# Nanobody variants against ribosomal protein eL30

Target, large ribosomal subunit protein eL30: MDVNREIKRTVDTGKVILGTNKSINSLKTGNAKMIIYTQNCPKSIKEDILYYSKISSIPILEFGGTSLELGTVCGKPFLVSVMAVMSPGESNILSGGKVYGN

Starting nanobody, numbered sequentially along its chain: QVQLQESGGGLVQAGGSLRLSCTVSGRSISDSALGWFRQAAGKGREFVAAMSWSTGLTYHTDSVKGRFTISKDSAKNTMYLQMNSLKPEDTAVYYCAHDDPDSGGYDEDDWVNWGQGTQVTVSS

In silico complex, binder last:
């Protein structure tokens, strides 16, 4: 899977939330289909994502780059440390996720 | 710290043009985006456009796409919003801000270090 291509396709054809607080809220409420976070995401944020993903059985995917790079992949000028997939649209992004601790 | 100051607002007839400026002072923003928001009376601040300072990647909300152009002059540490084909619904206070390094998105809570704002009024 080309993760960058599938993320862009999700943004273009599906529904996403961009931003740390809103994405984690969608995870907490069980509304997200997947959470994507960057390697440089703060450790406390990663720990929250792992905890709530396990509770909600929502898959997560670590993006192999920085928040600047993820922003660029999404076609946005701003940094993106955490994003939520609400609908994959025409993408295959959901195949790349994992629910850790299962 | 980063300090932002807007200028260039005013009264203009529908169909007219204005160019807003956002002057950056203080610390470098090389790994940040600068953005324009606007607030119409009785509403929250809504996202208009943003530009990555380092990469030059831009994004404009659909309601202004094709009419507004965001740009920069790095030598002057200034971001611009060229507003063409202005409509009465573009009337608002326009603000500039930069993105929160630990966040990202289109909402005002994702942006920090707001300027004071500049009023744009478009008469019909």

All structures and binding effects described here were computed rather than measured.

## CDR2, CDR3 and the target loop around Pro77

The variant combining Asp31Tyr, Ala50Phe, Leu57Pro and Asp110Ser showed reduced predicted binding. In the starting design, Ala50 lay against target Pro77, Leu57 covered target Gly75 through Pro77, Asp110 formed a salt bridge with target Lys22, and Asp31 grazed target Leu79. The variant could not be placed reliably, so no single change could be blamed.

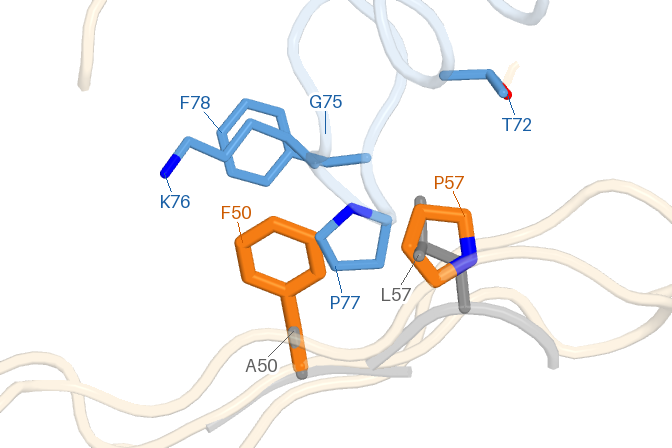
Leu57Pro and Ala50Phe are laid onto the earlier pose near target Lys76, Pro77 and Phe78, with old side chains gray, new ones orange and target residues blue. These views use one predicted model apiece and draw its polar contacts as dashes; the discussion ignores those that don't recur across predictions.

The model suggested that Ser54Ala with Gly105Glu left affinity lower than at the start. Ser54 had made no lasting contact, and Gly105 had only brushed target Leu18 and Phe78. These light contacts did not explain the loss, and the variant's position was uncertain.

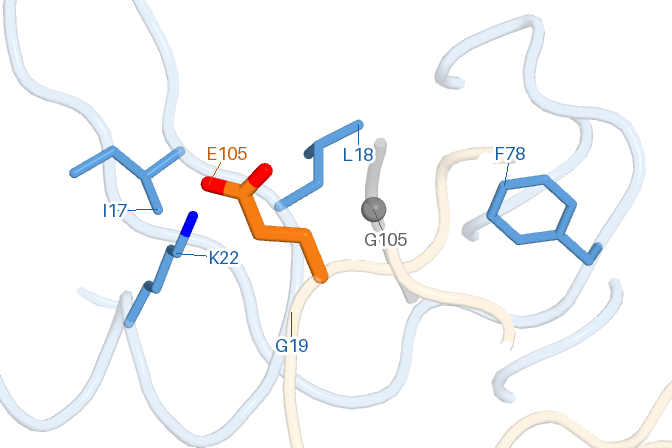
Gly105Glu is shown with target Leu18, Lys22 and Phe78.

The predicted effect of Asp99Asn with Trp111Arg was to weaken binding. Both original residues had packed against target Phe78, and Asp99 had also hydrogen-bonded to the backbone of target Leu79. No dependable complex emerged, although a charged arginine may have suited the phenyl ring less well than tryptophan did.

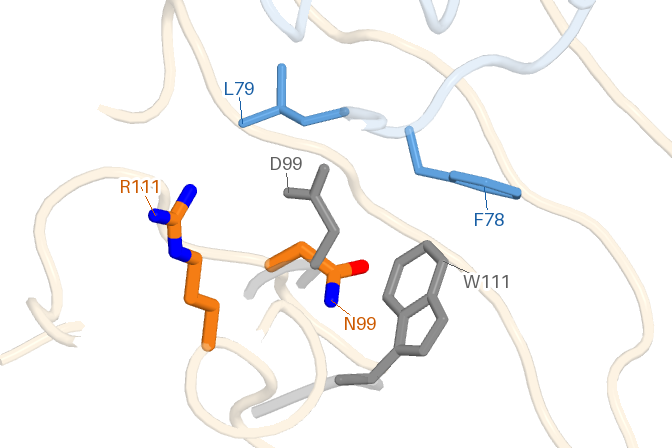
Asp99Asn and Trp111Arg are laid onto the earlier pose beside target Phe78 and Leu79.

As a variant of the starting design, Tyr59Asp was predicted to be a stronger binder, and it became the best design so far. Tyrosine had rested on target Pro77. Aspartate kept that contact and added a salt bridge with target Lys76, while binder Leu57 reached target Thr72. Placing a negative charge beside the lysine probably accounted for the gain.

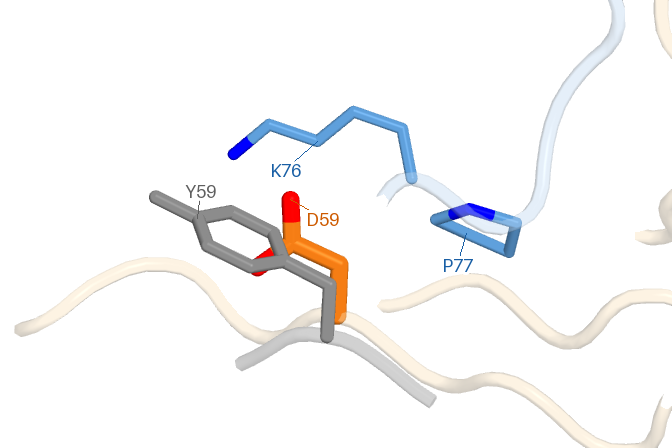
Tyr59Asp is shown with target Lys76 and Pro77.

The Gly105Glu variant of this new design showed reduced predicted binding. Glycine had lightly touched target Leu18, Phe78 and Leu79, whereas glutamate gave no well-defined complex. In this background, a long charged side chain may have been hard to fit beside those nonpolar residues.

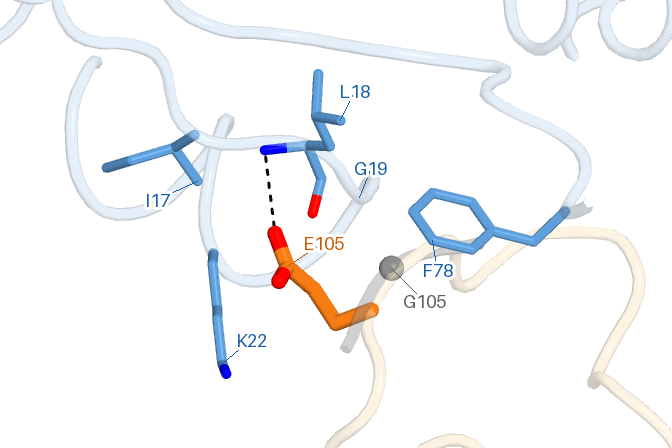
Gly105Glu appears near target Leu18, Gly19, Lys22 and Phe78.

The model suggested that Gly105Ser left affinity about where it was, and the change was not kept. Serine grazed only target Phe78. Elsewhere, binder Tyr106 lost its hydrogen bond to target Lys76, binder Ala33 replaced Ala50 against target Pro77, and binder Leu57 traded target Thr72 for Gly75. These exchanges may have roughly cancelled.

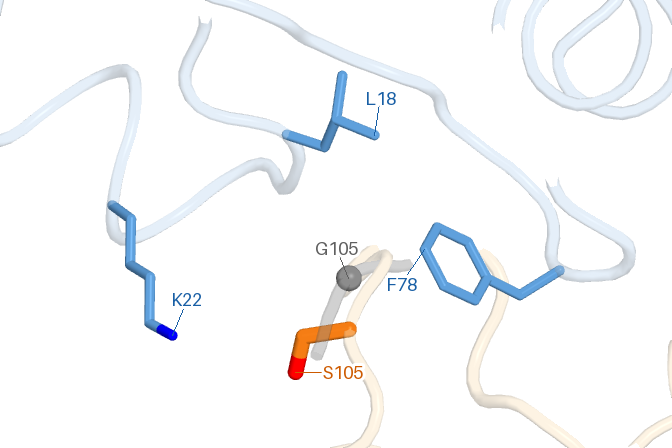
Gly105Ser is shown with target Leu18, Lys22 and Phe78.

The combined effect of Ser32Lys, Asp59Tyr, Asp99Ser and Asp100Arg was to weaken predicted binding. Restoring Tyr59 removed the salt bridge with target Lys76, and Ser99 gave up the close packing on target Phe78 and Leu79 and the backbone hydrogen bond. Lys32 made no stable contact, and Arg100 only skimmed target Asn21. Undoing the favorable change at position 59 probably contributed.

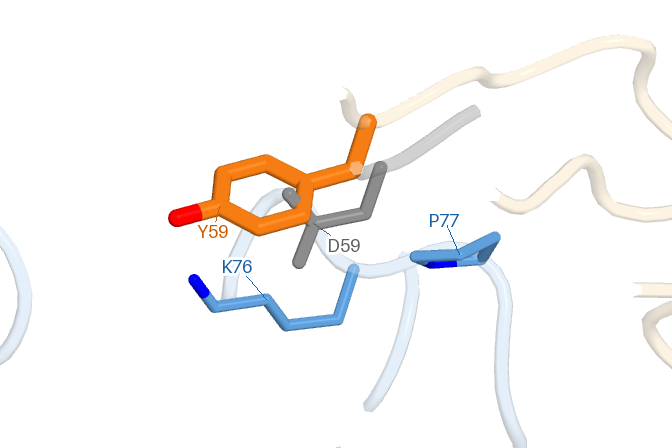
Asp59Tyr is shown beside target Lys76 and Pro77.

Compared with the best design so far, the Leu57Val and Asp59Ser variant was a weaker binder in the model. The shorter valine still met target Lys76 and Pro77 but no longer reached Thr72. Serine stayed against target Pro77 but had no charge to pair with Lys76. Either loss could have mattered.

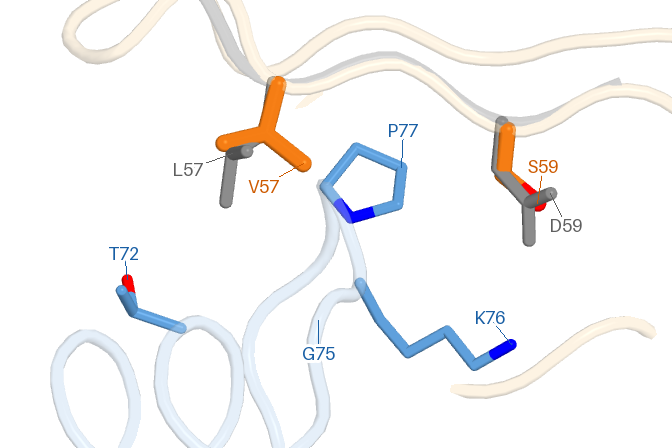
Leu57Val and Asp59Ser are shown with target Thr72, Lys76 and Pro77.

The Asp99His variant showed improved predicted binding and was carried forward with Tyr59Asp. Histidine remained against target Phe78 but gave up aspartate's packing and hydrogen bond with target Leu79. Among other rearrangements, binder Thr55 met target Leu68, binder Asp102 gained a backbone hydrogen bond with target Thr20, and binder Pro101 lost its bond to target Ser81. A largely neutral ring may have been a better neighbor for phenylalanine than a carboxylate.

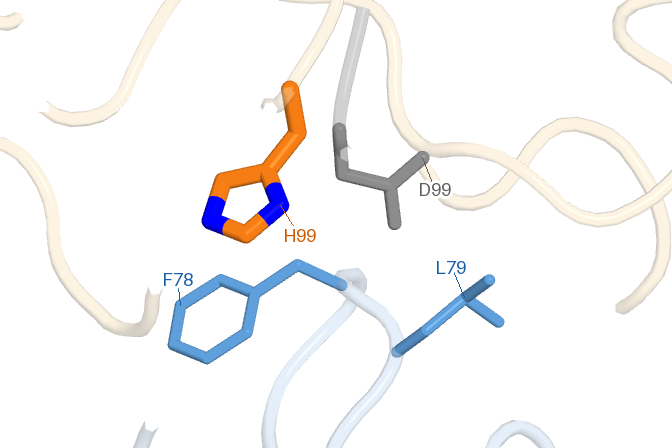
Asp99His is shown with target Phe78 and Leu79.

## CDR3 and the target segment from Leu18 to Lys22

The model suggested that Asp31Asn with Gly105Glu left affinity lower than before. Asn31 retained a faint contact with target Leu79, while Glu105 lost glycine's light touch on target Phe78 and found no partner. The nanobody shifted, bringing its Asp107 to target Gly19 and Thr20 but taking its Leu57 off target Pro77 and its Tyr106 off target Phe78. The new contacts apparently did not compensate.

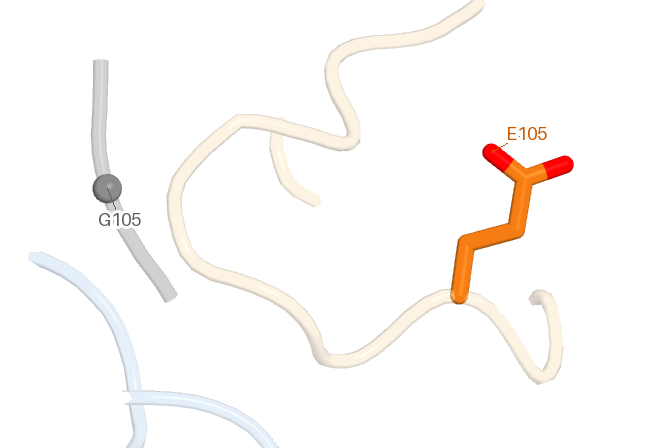
Gly105Glu is shown with the previous binder laid onto the new pose.

The predicted effect of Ser103Asn with Gly104Arg was to weaken binding greatly. Gly104 had formed a backbone hydrogen bond with target Leu18, but in the displaced complex arginine only brushed target Thr20, Asn21 and Pro42. Asn103 lost serine's light contacts, and the bonds from binder Asp102 to target Thr20 and binder Asp110 to target Lys22 disappeared. This stretch of CDR3 may need small residues to bring its backbone close.

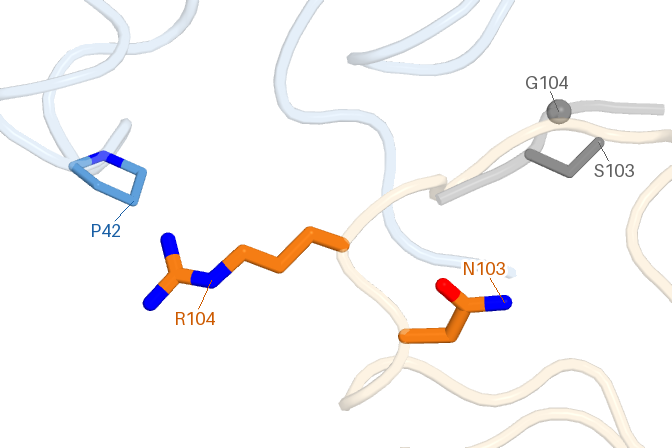
Gly104Arg and Ser103Asn are shown with target Pro42, with the previous binder laid onto the new pose.

Made alone in the best design so far, Gly105Glu gave a weaker predicted binder. Glutamate again lost the touch on target Phe78, and the nanobody moved. Binder Tyr106 left that ring, binder Asp102 lost its backbone bond with target Thr20, and binder Asp110 parted from target Lys22. Asp31Asn was therefore not needed for such a shift.

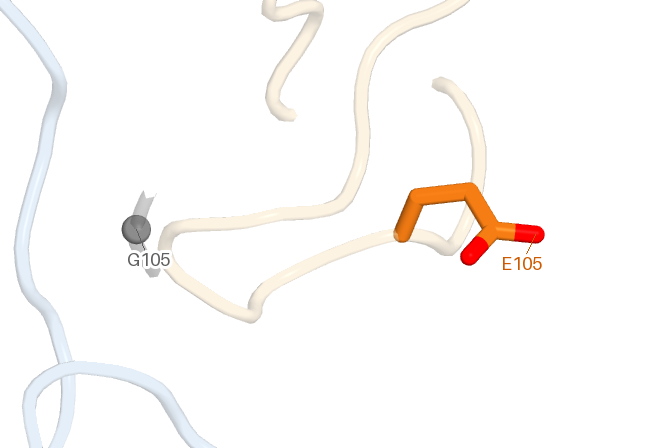
Gly105Glu is viewed with the earlier binder superimposed on the new pose.

The Asp109Ser variant showed essentially unchanged predicted binding and was not retained. Neither side chain engaged the target consistently, which suggested that this particular negative charge in CDR3 contributed little.

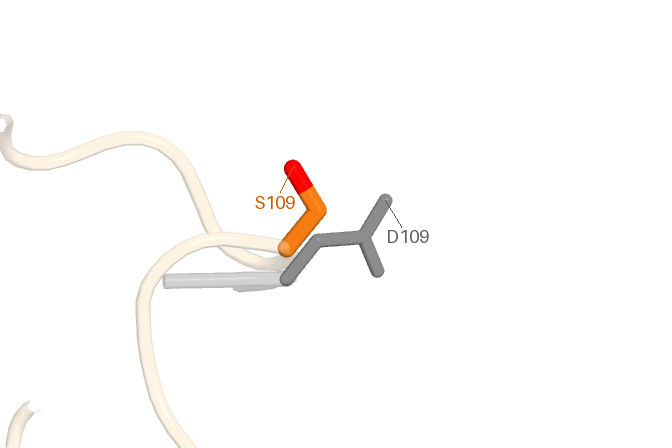
Asp109Ser is shown in close-up.

## The target surface around Leu68, Lys76 and Phe78

The model suggested that Asp31Glu with Ala50Phe left affinity far lower than before. Asp31 had lain at the edge of target Leu68 and Leu79, and Ala50 just within reach of target Pro77. The variant had no reliable binding position. A phenyl ring at position 50 may have crowded the target loop, although its effect was not isolated.

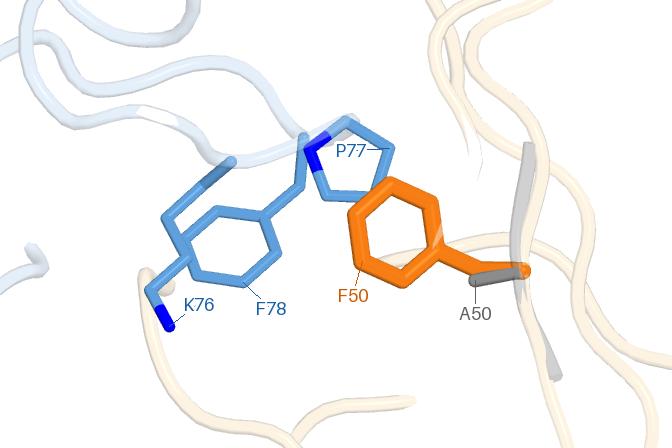
Ala50Phe is laid onto the earlier pose near target Lys76, Pro77 and Phe78.

The joint effect of Asp31Asn, Ser54Ala, Gly105Glu and Trp111Tyr was to strengthen predicted binding, and all four were carried forward. Where glycine had only grazed target Phe78, Glu105 packed against target Leu18 and Phe78 and formed a salt bridge with Lys76. Ala54 settled onto target Leu68, which serine had merely brushed. Position 31 kept its faint contacts, and neither residue at position 111 steadily touched the target.

Glutamate can lay its methylene groups on a nonpolar surface while its carboxylate reaches a lysine. However, it had fared worse alone and when paired with either Ser54Ala or Asp31Asn. Its fit thus appeared to depend on the surrounding sequence, and no single change could be credited.

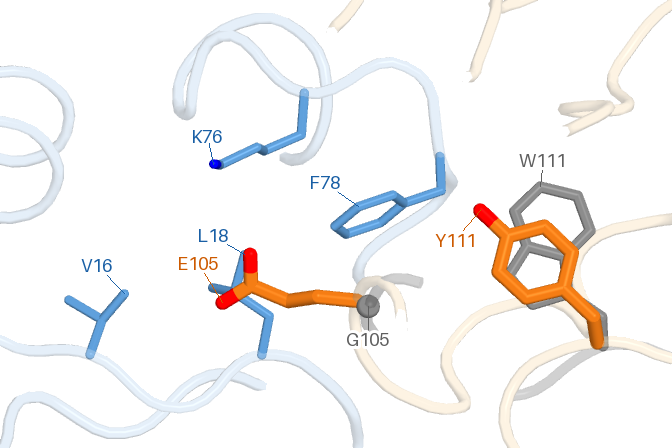
Gly105Glu and Trp111Tyr are shown with target Val16, Leu18, Lys76 and Phe78.

As a variant of this new best design, Asp59Tyr was predicted to be a far weaker binder. Asp59 had been only loosely in touch with target Lys76 and Pro77 here, yet tyrosine left the complex poorly defined. The direction agreed with the earlier preference for aspartate, but the contacts did not explain the size of the loss.

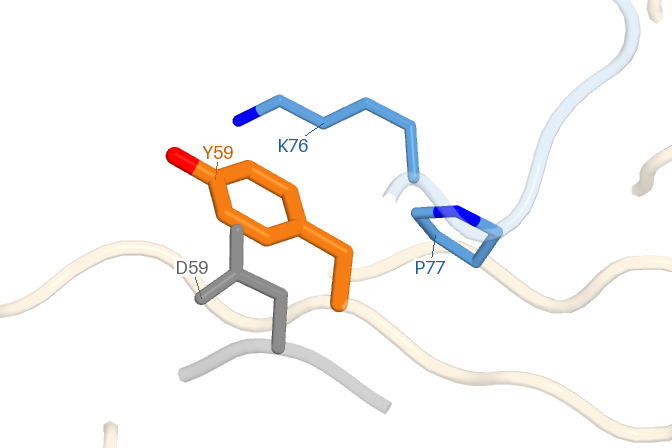
Asp59Tyr appears next to target Lys76 and Pro77.

The Glu105Trp and Asp107Glu variant showed sharply reduced predicted binding. Tryptophan lay against target Pro77 and Phe78, without glutamate's contact with target Leu18 or its salt bridge to Lys76. Glu107 failed to keep aspartate's salt bridge with target Lys22, which paired with binder Asp109 instead. The nanobody shifted, and its Ala33, Ser52 and Ala54 lost their packing. Both added bulk and disrupted charge pairing may have contributed.

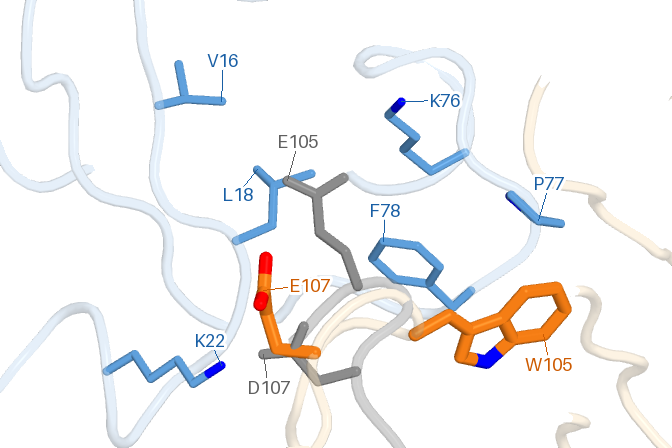
Glu105Trp and Asp107Glu are shown with target Leu18, Lys22, Lys76, Pro77 and Phe78.

The model suggested that Ser30Gly with Asp100Asn left affinity higher than before, and both changes were kept. Neither position made a lasting target contact before or after. Binder Asn31 closed onto target Leu68, binder Ala50 met target Phe78, and binder Ala33 moved from that ring to target Pro77, which binder Leu57 and Tyr106 released. The benefit was presumably indirect, and the contacts did not establish its cause.

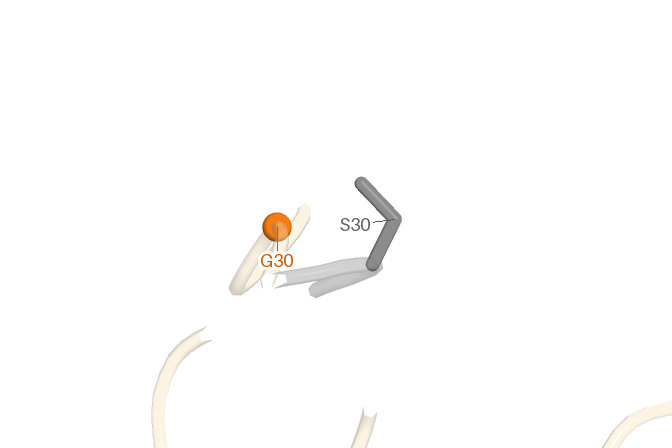
Ser30Gly is shown in close-up.

The predicted effect of Ala50Tyr was to weaken binding greatly, and it was discarded. Alanine's methyl group had fitted against target Phe78, whereas the tyrosine variant could not be positioned with confidence. Together with both variants containing Ala50Phe, this isolated change suggested too little room for an aromatic ring.

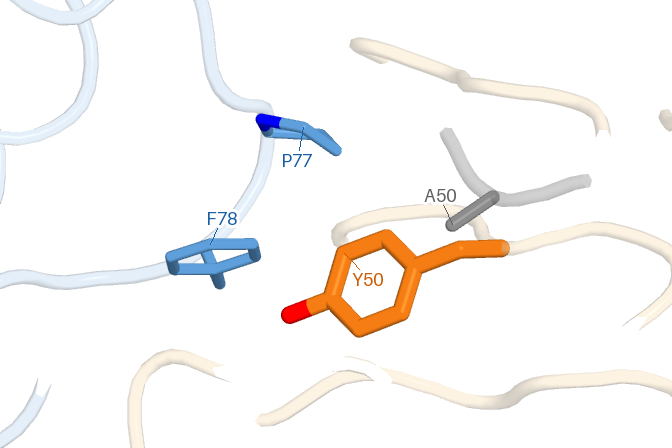
Ala50Tyr is laid onto the earlier pose beside target Pro77 and Phe78.

## The whole interface

The best design overall carried Ser30Gly, Asp31Asn, Ser54Ala, Tyr59Asp, Asp99His, Asp100Asn, Gly105Glu and Trp111Tyr. It was predicted to bind far better than the starting nanobody, and its interface was modelled with confidence.

Final nanobody: QVQLQESGGGLVQAGGSLRLSCTVSGRSIGNSALGWFRQAAGKGREFVAAMSWATGLTDHTDSVKGRFTISKDSAKNTMYLQMNSLKPEDTAVYYCAHHNPDSGEYDEDDYVNWGQGTQVTVSS

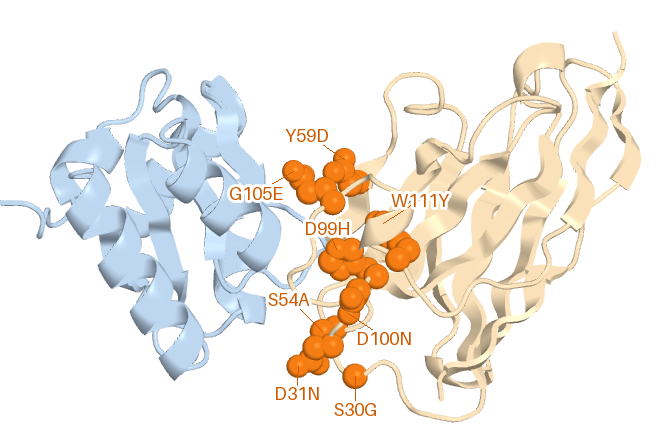
The final complex is shown with the target in pale blue, the binder in pale orange and the side chains that differ from the start as orange spheres.

The predictions favor a binder that fits closely around target Pro77 and Phe78 and offers acidic side chains to the target's lysines. Small residues at binder positions 33, 50 and 52 lined those rings, while binder His99 and Tyr106 also packed against the phenylalanine. Binder Asp59 and Glu105 paired with target Lys76, and binder Asp107 and Asp110 with target Lys22. Single changes best supported aspartate at 59, histidine at 99 and alanine at 50, whereas glutamate at 105 was favored only with particular accompanying changes.

Around this core, the favored design placed Asn31, Ala54 and Thr55 on target Leu68, and Leu57 across target Thr72 and Lys76. In CDR3, Pro101 lay on target Leu79, and Asp102 hydrogen-bonded to the target backbone at Thr20, Leu79, Ser81 and Val82. The predictions argue against aromatic residues at binder positions 50 and 59 and, less certainly because the changes came in pairs, against larger residues at 103 and 104 or tryptophan at 105.